# Reading an Acidic Surface: An Antibody Fv on a SAP Domain Protein

The target was a SAP domain-containing protein from Pseudonocardiaceae; SAP domains are small helical modules best known for binding nucleic acids. The binder was an antibody Fv, a heavy and a light variable domain. Structures were computed rather than measured, as were the judgments of whether a replacement strengthened, weakened or preserved binding. Residues are numbered sequentially along each chain shown.

Target sequence: MPEFEHIASGRRMTASGAEVEAAYEADGEWQRVQEPVKLTPKQQLQADAVALGLETEGTADELKARIGERLAVLREQAAELDIDGEDLSTVELAAAVDAALAK

Starting design, heavy then light chain: VH: EVQLVESGGGLVQPGGSLRLSCAASGFPYDDIPRHWVRQAPGKGLEWVASIRFDDGKTSYADSVKGRFTISADTSKNTAYLQMNSLRAEDTAVYYCARREPSFDVSNVGLAYWGQGTLVTVSS VL: DIQMTQSPSSLSASVGDRVTITCRASQSIGNRLAWYQQKPGKAPKLLIYSASTLQSGVPSRFSGSRSGTDFTLTISSLQPEDFATYYCQQREFRTLIITFGQGTKVEIK

Computed backbone of the complex, before any changes:
Amino acid sequence: MPEFEHIASGRRMTASGAEVEAAYEADGEWQRVQEPVKLTPKQQLQADAVALGLETEGTADELKARIGERLAVLREQAAELDIDGEDLSTVELAAAVDAALAK
Amino acid sequence: EVQLVESGGGLVQPGGSLRLSCAASGFPYDDIPRHWVRQAPGKGLEWVASIRFDDGKTSYADSVKGRFTISADTSKNTAYLQMNSLRAEDTAVYYCARREPSFDVSNVGLAYWGQGTLVTVSS
Amino acid sequence: DIQMTQSPSSLSASVGDRVTITCRASQSIGNRLAWYQQKPGKAPKLLIYSASTLQSGVPSRFSGSRSGTDFTLTISSLQPEDFATYYCQQREFRTLIITFGQGTKVEIK
């Protein structure tokens, strides 16, 4: 399965399909992974924070709280935009909201 | 190597309880929702419950509401199904399953399934 | 609740036959439909997602299509390994609620 890495943070995401892969490759913040590397739970939180435009310092609990606040905003935006976001991860939801706003 | 592994199945009397686990291994951590799907002997697939890892939102089939509780420990990449007040009709193989990451919101396909764990509710 | 009605419930076919299985949703579900193959004693295997997109590693003889609320899984030329039970599955718009069809057993004639 193709994986993509957020260049600044190292966060990984598995994605397949020509449209989705092209979107990641066109986004200058992501690159295709050649050999997958396992991230620790905190490293994954930091990667999520960077992908969401959030600060990465602090404990894992502080990162979770920061991401949670951003997630709450994203959930409200998704509801207003009538996005089918209930089955999405945080990063997938952010991408869906961003795509809808760009129209 | 991506795997989901269910555990905790067994034989239990009606009215009893069991706790199932679904551990994920071989993944980078992700917060993609987890689903429990069961299959009674000789019968079809029945969705049971779902949980979103990022905020803990849950959903349940009507047949299990009030008796089953789905939960997660995201630090262990593990989902749980607490089954209480078990009935004979809860006898089934219990699978956990997960979708591929996707930016197509119409993609509802569960690409990853565990091997299943058998729950038998019998006197 | 959205009901998924699969037909037929079973069918008999020979190797090389074209096989068609249908699911009907009781309400519009857009393209939120997946198809699975399941062999005895095994977990379901995803074949088709988003109504018509073939999962990686699935043979091209499998295809999916949609007309309104009617969804079709087609096997263009049945192979010996295709004798199995097939399920459709939907998720309701803006929920986590999932519904499976009742299944279609494909048997050797």

The starting design sat across several target helices and the loop running from Asp82 to Ser89. This surface was rich in acids: Asp82, Asp84, Glu86, Asp87 and, on the following helix, Glu92. The binder met them largely with positive charge. Light Arg91 and Arg94 reached the loop's aspartates, heavy Arg52 and Lys57 paired with Glu86, and heavy Arg99 bridged Asp87 and Glu92. Between the charges lay greasier contacts: light Phe93 rested on Asp82 and Asp84, while heavy Phe103 lay against Val20, Tyr24, Glu92 and Ala95. Heavy Asp54 paired with Arg75, one of the few basic residues in the site.

## The light chain over the aspartate loop

The first candidate carried light Arg91→Asn. Arg91, in the third light-chain loop, formed salt bridges with target Asp84 and Asp87 and lay against Asp87. As a variant of the working design, Arg91→Asn was predicted to be a weaker binder of the target, so the starting design remained the working design. The model did not settle on a reliable placement for Asn91, so its contacts could not be read. Asparagine is shorter and uncharged, and the likely cost was the loss of a positive charge between two acids.

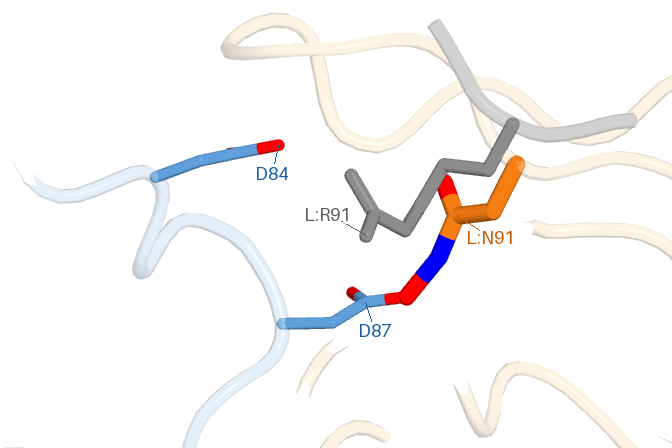
Light Arg91→Asn with target Asp84 and Asp87; the old side chain is gray, the new one orange and the target's residues blue. Here and below, any dashes link polar atoms that lie close in one sampled model; some don't hold up in repeat predictions, and the text doesn't count them.

## The heavy chain's first and second loops

The next candidate carried heavy Pro33→Ala, in the first heavy-chain loop. Pro33 rested against target Asp87. For this variant, binding was expected to be on par with the working design's, which was kept. Ala33 made only slight contact with Asp87, while light Leu96 settled against Glu86. The small patch covered by the proline ring was probably not critical.

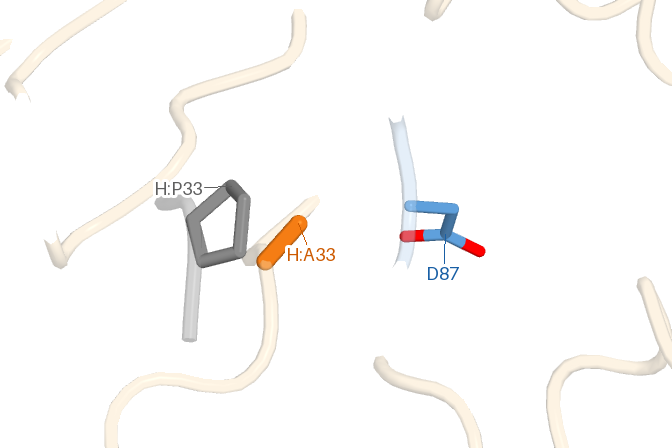
Heavy Pro33→Ala with target Asp87.

Heavy Asp55→Gly came next, in the second heavy-chain loop, where Asp55 lay against target Leu71. There was reason to expect, from the predictions, that this replacement made binding stronger, and the glycine variant became the working design. Gly55 had no lasting contact of its own. The binder shifted on the target, heavy Lys57 came to rest on Glu86, and heavy Phe103 gave up Tyr24. A plausible reason is that a charged aspartate gained little from greasy Leu71.

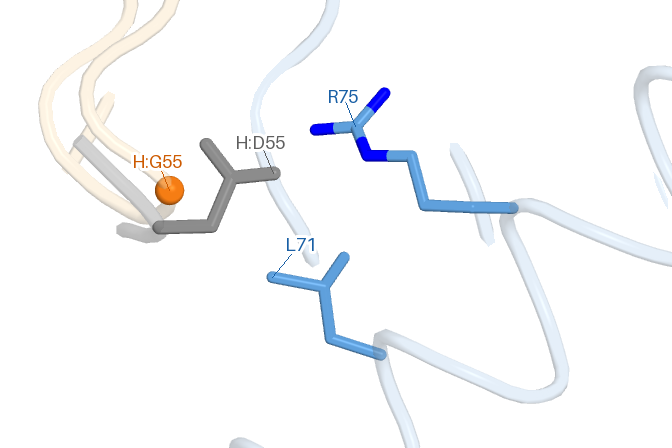
Heavy Asp55→Gly with target Leu71 and Arg75.

The following candidate combined heavy Asp30→Gln, in the first loop, with heavy Glu100→Arg, in the third. Asp30 had no steady partner, and Glu100 only grazed target Glu92. Owing to the two replacements together, the complex was predicted to stay as strong as before, and the working design was unchanged. Gln30 now lay against Gln44 and neighboring heavy Ile32 against Glu92, but Arg100 still only grazed Glu92. Reversing the charge at position 100 had created no salt bridge in the model. Since the replacements came together, their separate effects are unknown.

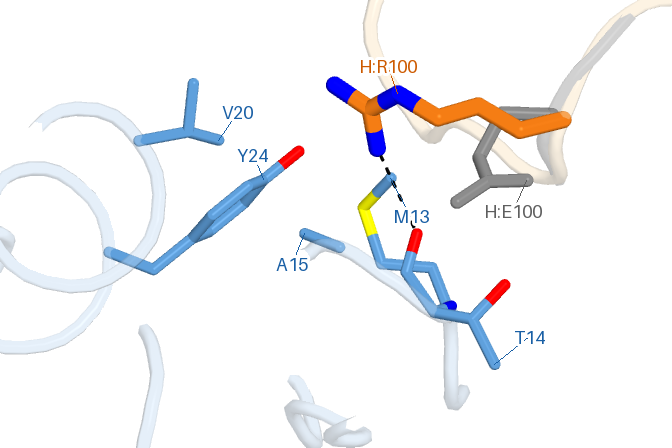
Heavy Glu100→Arg with target Met13, Thr14, Ala15, Val20 and Tyr24, the old binder laid onto the new pose.

## The center of the light chain's third loop

Light Phe93→Leu was tried next. Phe93 rested on target Asp82 and Asp84. As a variant of the working design, Phe93→Leu was predicted to be a weaker binder, and it was not carried forward. Leu93 kept Asp84 but lost Asp82. Neighboring light Arg94 gained a side-chain hydrogen bond to the backbone of Ile83, yet no longer lay against Ile83 or Asp84. Leucine is smaller than phenylalanine and lacks its flat aromatic ring, so it probably covered the loop less well.

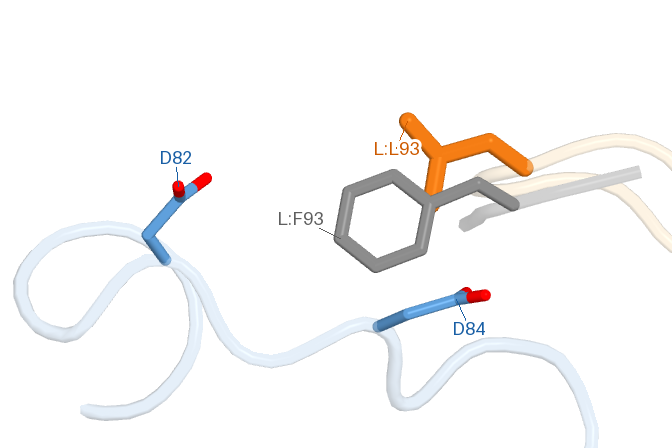
Light Phe93→Leu with target Asp82 and Asp84.

Attention then moved one residue along, to light Arg94→Pro. Arg94 formed a salt bridge with target Asp82, lay against Ile83 and Asp84, and hydrogen-bonded to Asp84 through its own backbone. For the proline variant, binding was expected to be much weaker than the working design's, which stayed in place. No dependable position emerged for Pro94, so its contacts are unknown. Proline has no charge to offer Asp82, a likely part of the loss.

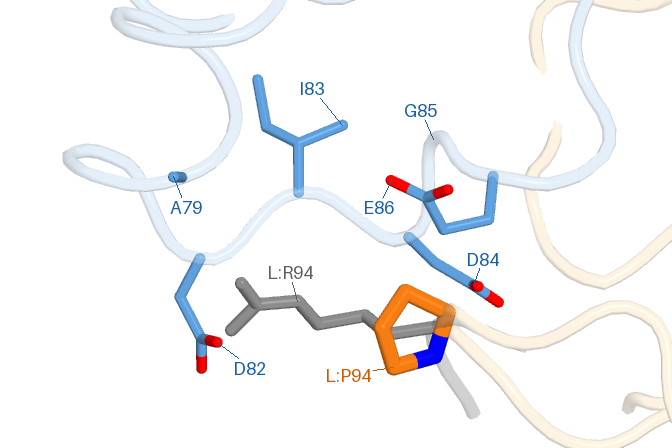
Light Arg94→Pro with target Ala79, Asp82, Ile83, Asp84, Gly85 and Glu86, the variant laid onto the earlier design's pose.

The next candidate changed both chains: heavy Arg99→Tyr and light Arg94→Lys. Heavy Arg99, in the third heavy-chain loop, formed salt bridges with target Asp87 and Glu92, and its side chain hydrogen-bonded to the backbone of Asp87. Light Arg94 held the contacts just described. There was reason to expect, on the computed evidence, that the pair made binding much weaker, and the working design stood. Neither new residue could be placed with confidence. Lysine preserved the positive charge at light 94, whereas tyrosine removed it at heavy 99, but the pair cannot show which replacement did the harm.

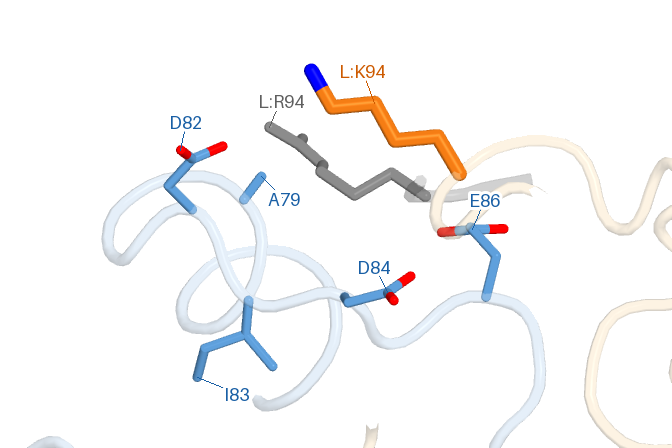
Light Arg94→Lys with target Ala79, Asp82, Ile83, Asp84 and Glu86, the variant laid onto the earlier design's pose.

Position 93 was revisited with light Phe93→Val, again replacing the ring that rested on target Asp82 and Asp84. Owing to this replacement, the complex was predicted to weaken, and the working design was retained. Val93 touched Asp84 but not Asp82. Light Arg94 gained a side-chain hydrogen bond to the backbone of Asp82 and lost its packing against Ile83. As with leucine, the smaller, non-aromatic side chain probably left the loop less covered.

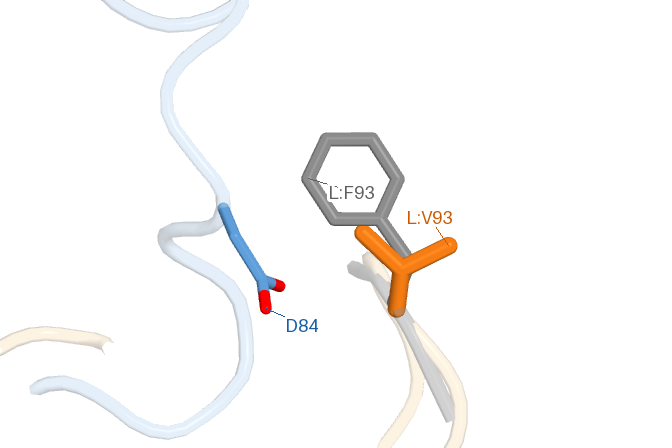
Light Phe93→Val with target Asp84, the old binder laid onto the new pose.

Light Arg94→Leu then tested a greasy side chain where the arginine had bridged target Asp82 and rested on Ile83 and Asp84. As a variant of the working design, it was predicted to be a weaker binder and was set aside. Leu94 kept only the hydrogen bond from its backbone to Asp84. Because that bond survived, the likelier loss was the arginine side chain, with its charge facing Asp82.

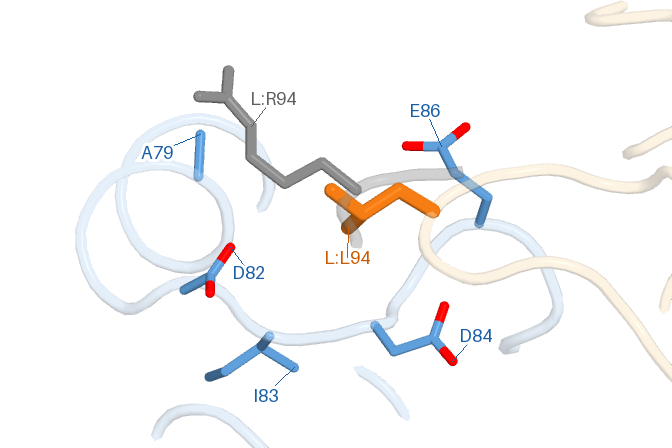
Light Arg94→Leu with target Ala79, Asp82, Ile83, Asp84 and Glu86.

## The heavy chain against the helices

Heavy Asp31→Gly returned to the first heavy-chain loop. Asp31 lay against target Ser89 and hydrogen-bonded to both the side chain and the backbone of Thr90. For the glycine variant, binding was expected to be weaker than the working design's, and the aspartate was kept. Gly31 only brushed Ser89. Heavy Asp54 took up hydrogen bonds to Thr90 and heavy Arg52 one to the backbone of Glu86, but heavy Phe103 lost Glu92. Glycine has no side chain with which to fill the space or make polar contacts, which may explain the loss.

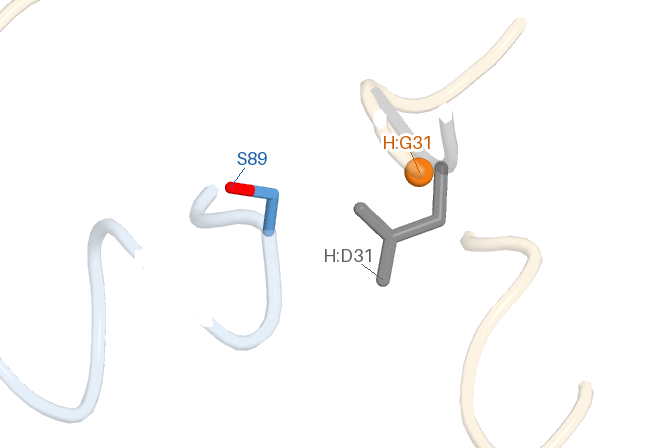
Heavy Asp31→Gly with target Ser89, the old binder laid onto the new pose.

Heavy Asp54→Leu followed, in the second loop, where Asp54 lay against target Leu71 in the working design. There was reason to expect, from the modelling, that this replacement made binding neither stronger nor weaker; the working design did not change. Leu54 made only light contact with Ile67, Leu71, Arg75 and Thr90. The binder shifted: heavy Pro28 reached Gln44 and heavy Tyr29 reached Leu45, while heavy Arg52 and Lys57 lost their salt bridges with Glu86. These gains and losses may have offset one another.

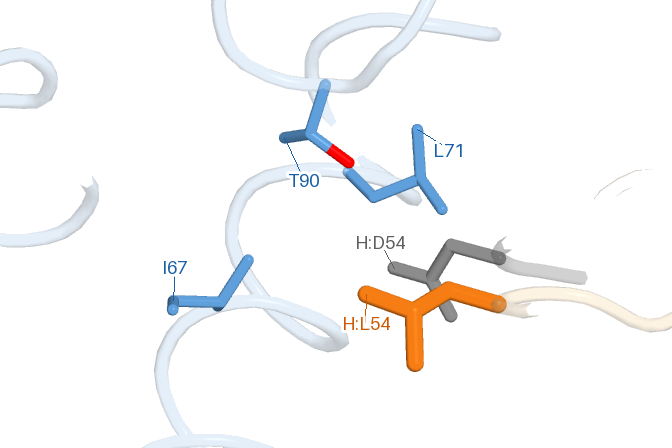
Heavy Asp54→Leu with target Ile67, Leu71 and Thr90.

The next candidate paired heavy Ile32→Tyr with heavy His35→Phe, both in the first loop. Ile32 only skimmed target Ser89 and Glu92, and His35 barely met Asp87. Owing to the pair, the complex was predicted to strengthen, and both replacements were carried forward. Tyr32 lay against Ser89 and Glu92 and hydrogen-bonded to Glu92; Phe35 had no steady target contact. After a shift in pose, heavy Pro28 touched Pro41, heavy Tyr29 touched Leu45 and heavy Arg99 lay on Asp87, while Lys57 no longer rested on Glu86. Tyrosine's ring and polar hydroxyl plausibly helped, but the gain belongs to the pair.

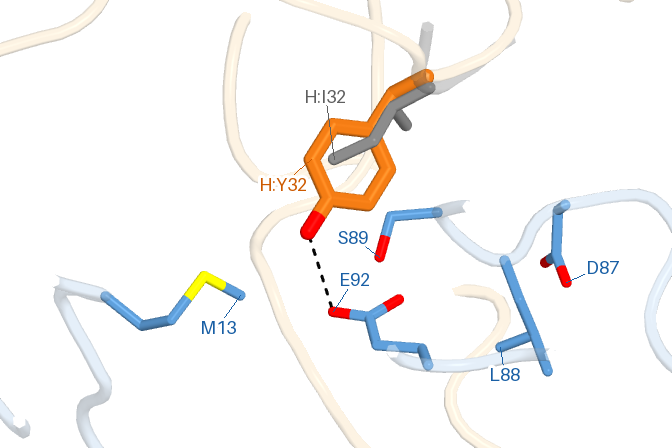
Heavy Ile32→Tyr with target Met13, Asp87, Leu88, Ser89 and Glu92, the old binder laid onto the new pose.

Heavy Asp31→Gln was then made in this new working design. Asp31 still touched target Ser89 and hydrogen-bonded to Thr90, but it also sat near Asp48, a like charge. As a variant of the working design, Asp31→Gln was predicted to be a stronger binder, and it became the working design. Gln31 kept Ser89 and gave up the Thr90 bonds. Heavy Tyr29 gained a hydrogen bond to Asp48 and heavy Phe53 settled on Leu71, while Pro28 lost Pro41 and Asp54 lost Leu71. Removing a negative charge near Asp48 is the likeliest benefit.

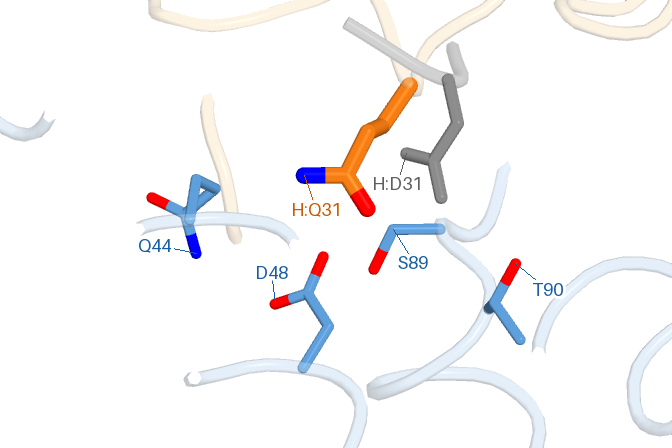
Heavy Asp31→Gln with target Gln44, Asp48, Ser89 and Thr90.

Heavy Pro28→Phe came next, at the start of the first loop, where Pro28 rested on target Leu39 and Gln44. For this variant, binding was expected to be on par with the working design's, which was retained. Phe28 only grazed Pro41. Heavy Arg99 gained a salt bridge with Glu92, while heavy Lys57 lost the one with Glu86. The larger aromatic side chain evidently found no firm place in the model.

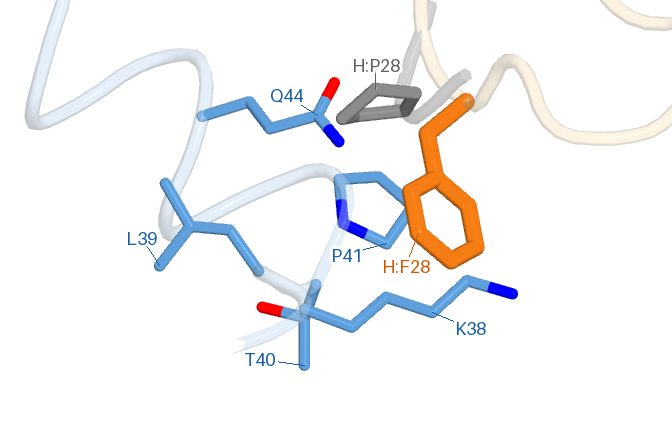
Heavy Pro28→Phe with target Lys38, Leu39, Thr40, Pro41 and Gln44.

Heavy Tyr32→Asp replaced the tyrosine that lay against target Ser89 and Glu92 and hydrogen-bonded to Glu92. There was reason to expect, by prediction, that it made binding much weaker, and Tyr32 was kept. The model gave no trustworthy position for Asp32. The replacement removed the ring and placed a negative charge where Glu92 had been the neighbor, so repulsion is a reasonable inference.

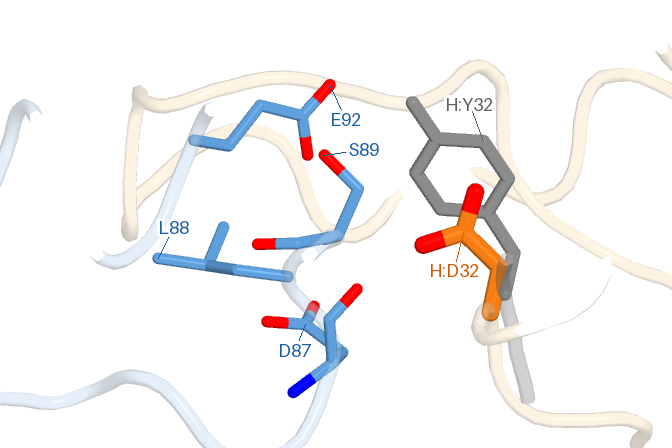
Heavy Tyr32→Asp with target Asp87, Leu88, Ser89 and Glu92, the variant laid onto the earlier design's pose.

## The assembled interface

The best design overall carried four heavy-chain replacements: Asp31→Gln, Ile32→Tyr, His35→Phe and Asp55→Gly. It was predicted to bind far more strongly than the starting design.

Final design, heavy then light chain: VH: EVQLVESGGGLVQPGGSLRLSCAASGFPYDQYPRFWVRQAPGKGLEWVASIRFDGGKTSYADSVKGRFTISADTSKNTAYLQMNSLRAEDTAVYYCARREPSFDVSNVGLAYWGQGTLVTVSS VL: DIQMTQSPSSLSASVGDRVTITCRASQSIGNRLAWYQQKPGKAPKLLIYSASTLQSGVPSRFSGSRSGTDFTLTISSLQPEDFATYYCQQREFRTLIITFGQGTKVEIK

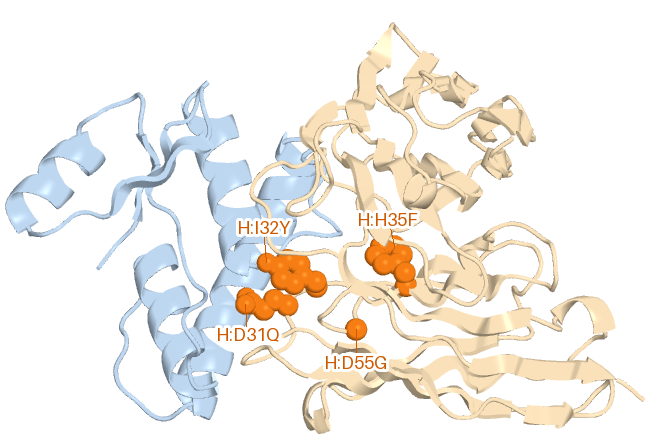
The whole final complex, with the target pale blue, the binder pale orange and the side chains that differ from the start shown as orange spheres.

## What this target wants from a binder

The predictions favored positive charge facing the acidic loop. Light Arg91 answered Asp84 and Asp87, and light Arg94 answered Asp82. Asparagine at 91 was predicted to weaken binding, as were proline and leucine at 94. Lysine at 94 remained unresolved because it was tried only alongside heavy Arg99→Tyr; that pairing also left the importance of heavy Arg99 suggestive rather than proven. Heavy Arg52 and Lys57 met Glu86, though variants that lost salt bridges there could still be predicted to hold their own.

Between the light-chain arginines, position 93 favored the broad aromatic ring of phenylalanine over leucine or valine. Heavy position 32 favored tyrosine over aspartate beside Ser89 and Glu92; its advantage over isoleucine was seen only together with His35→Phe. At heavy 31, glycine fared worse than aspartate, and glutamine, tried in a later design, fared better, which favored a polar but uncharged side chain near Asp48. At heavy 55, glycine was preferred to aspartate.

Other positions were more forgiving: heavy Pro28, Pro33 and Asp54 each accepted the one replacement tried, with little predicted change. The main things to avoid were stripping positive charge from the light chain's third loop, trimming its central ring, and setting new negative charge beside the target's acids. An acid on the binder made better sense near Arg75, where heavy Asp54 formed a salt bridge in the final design, although leucine had been predicted to serve about as well there in an earlier one.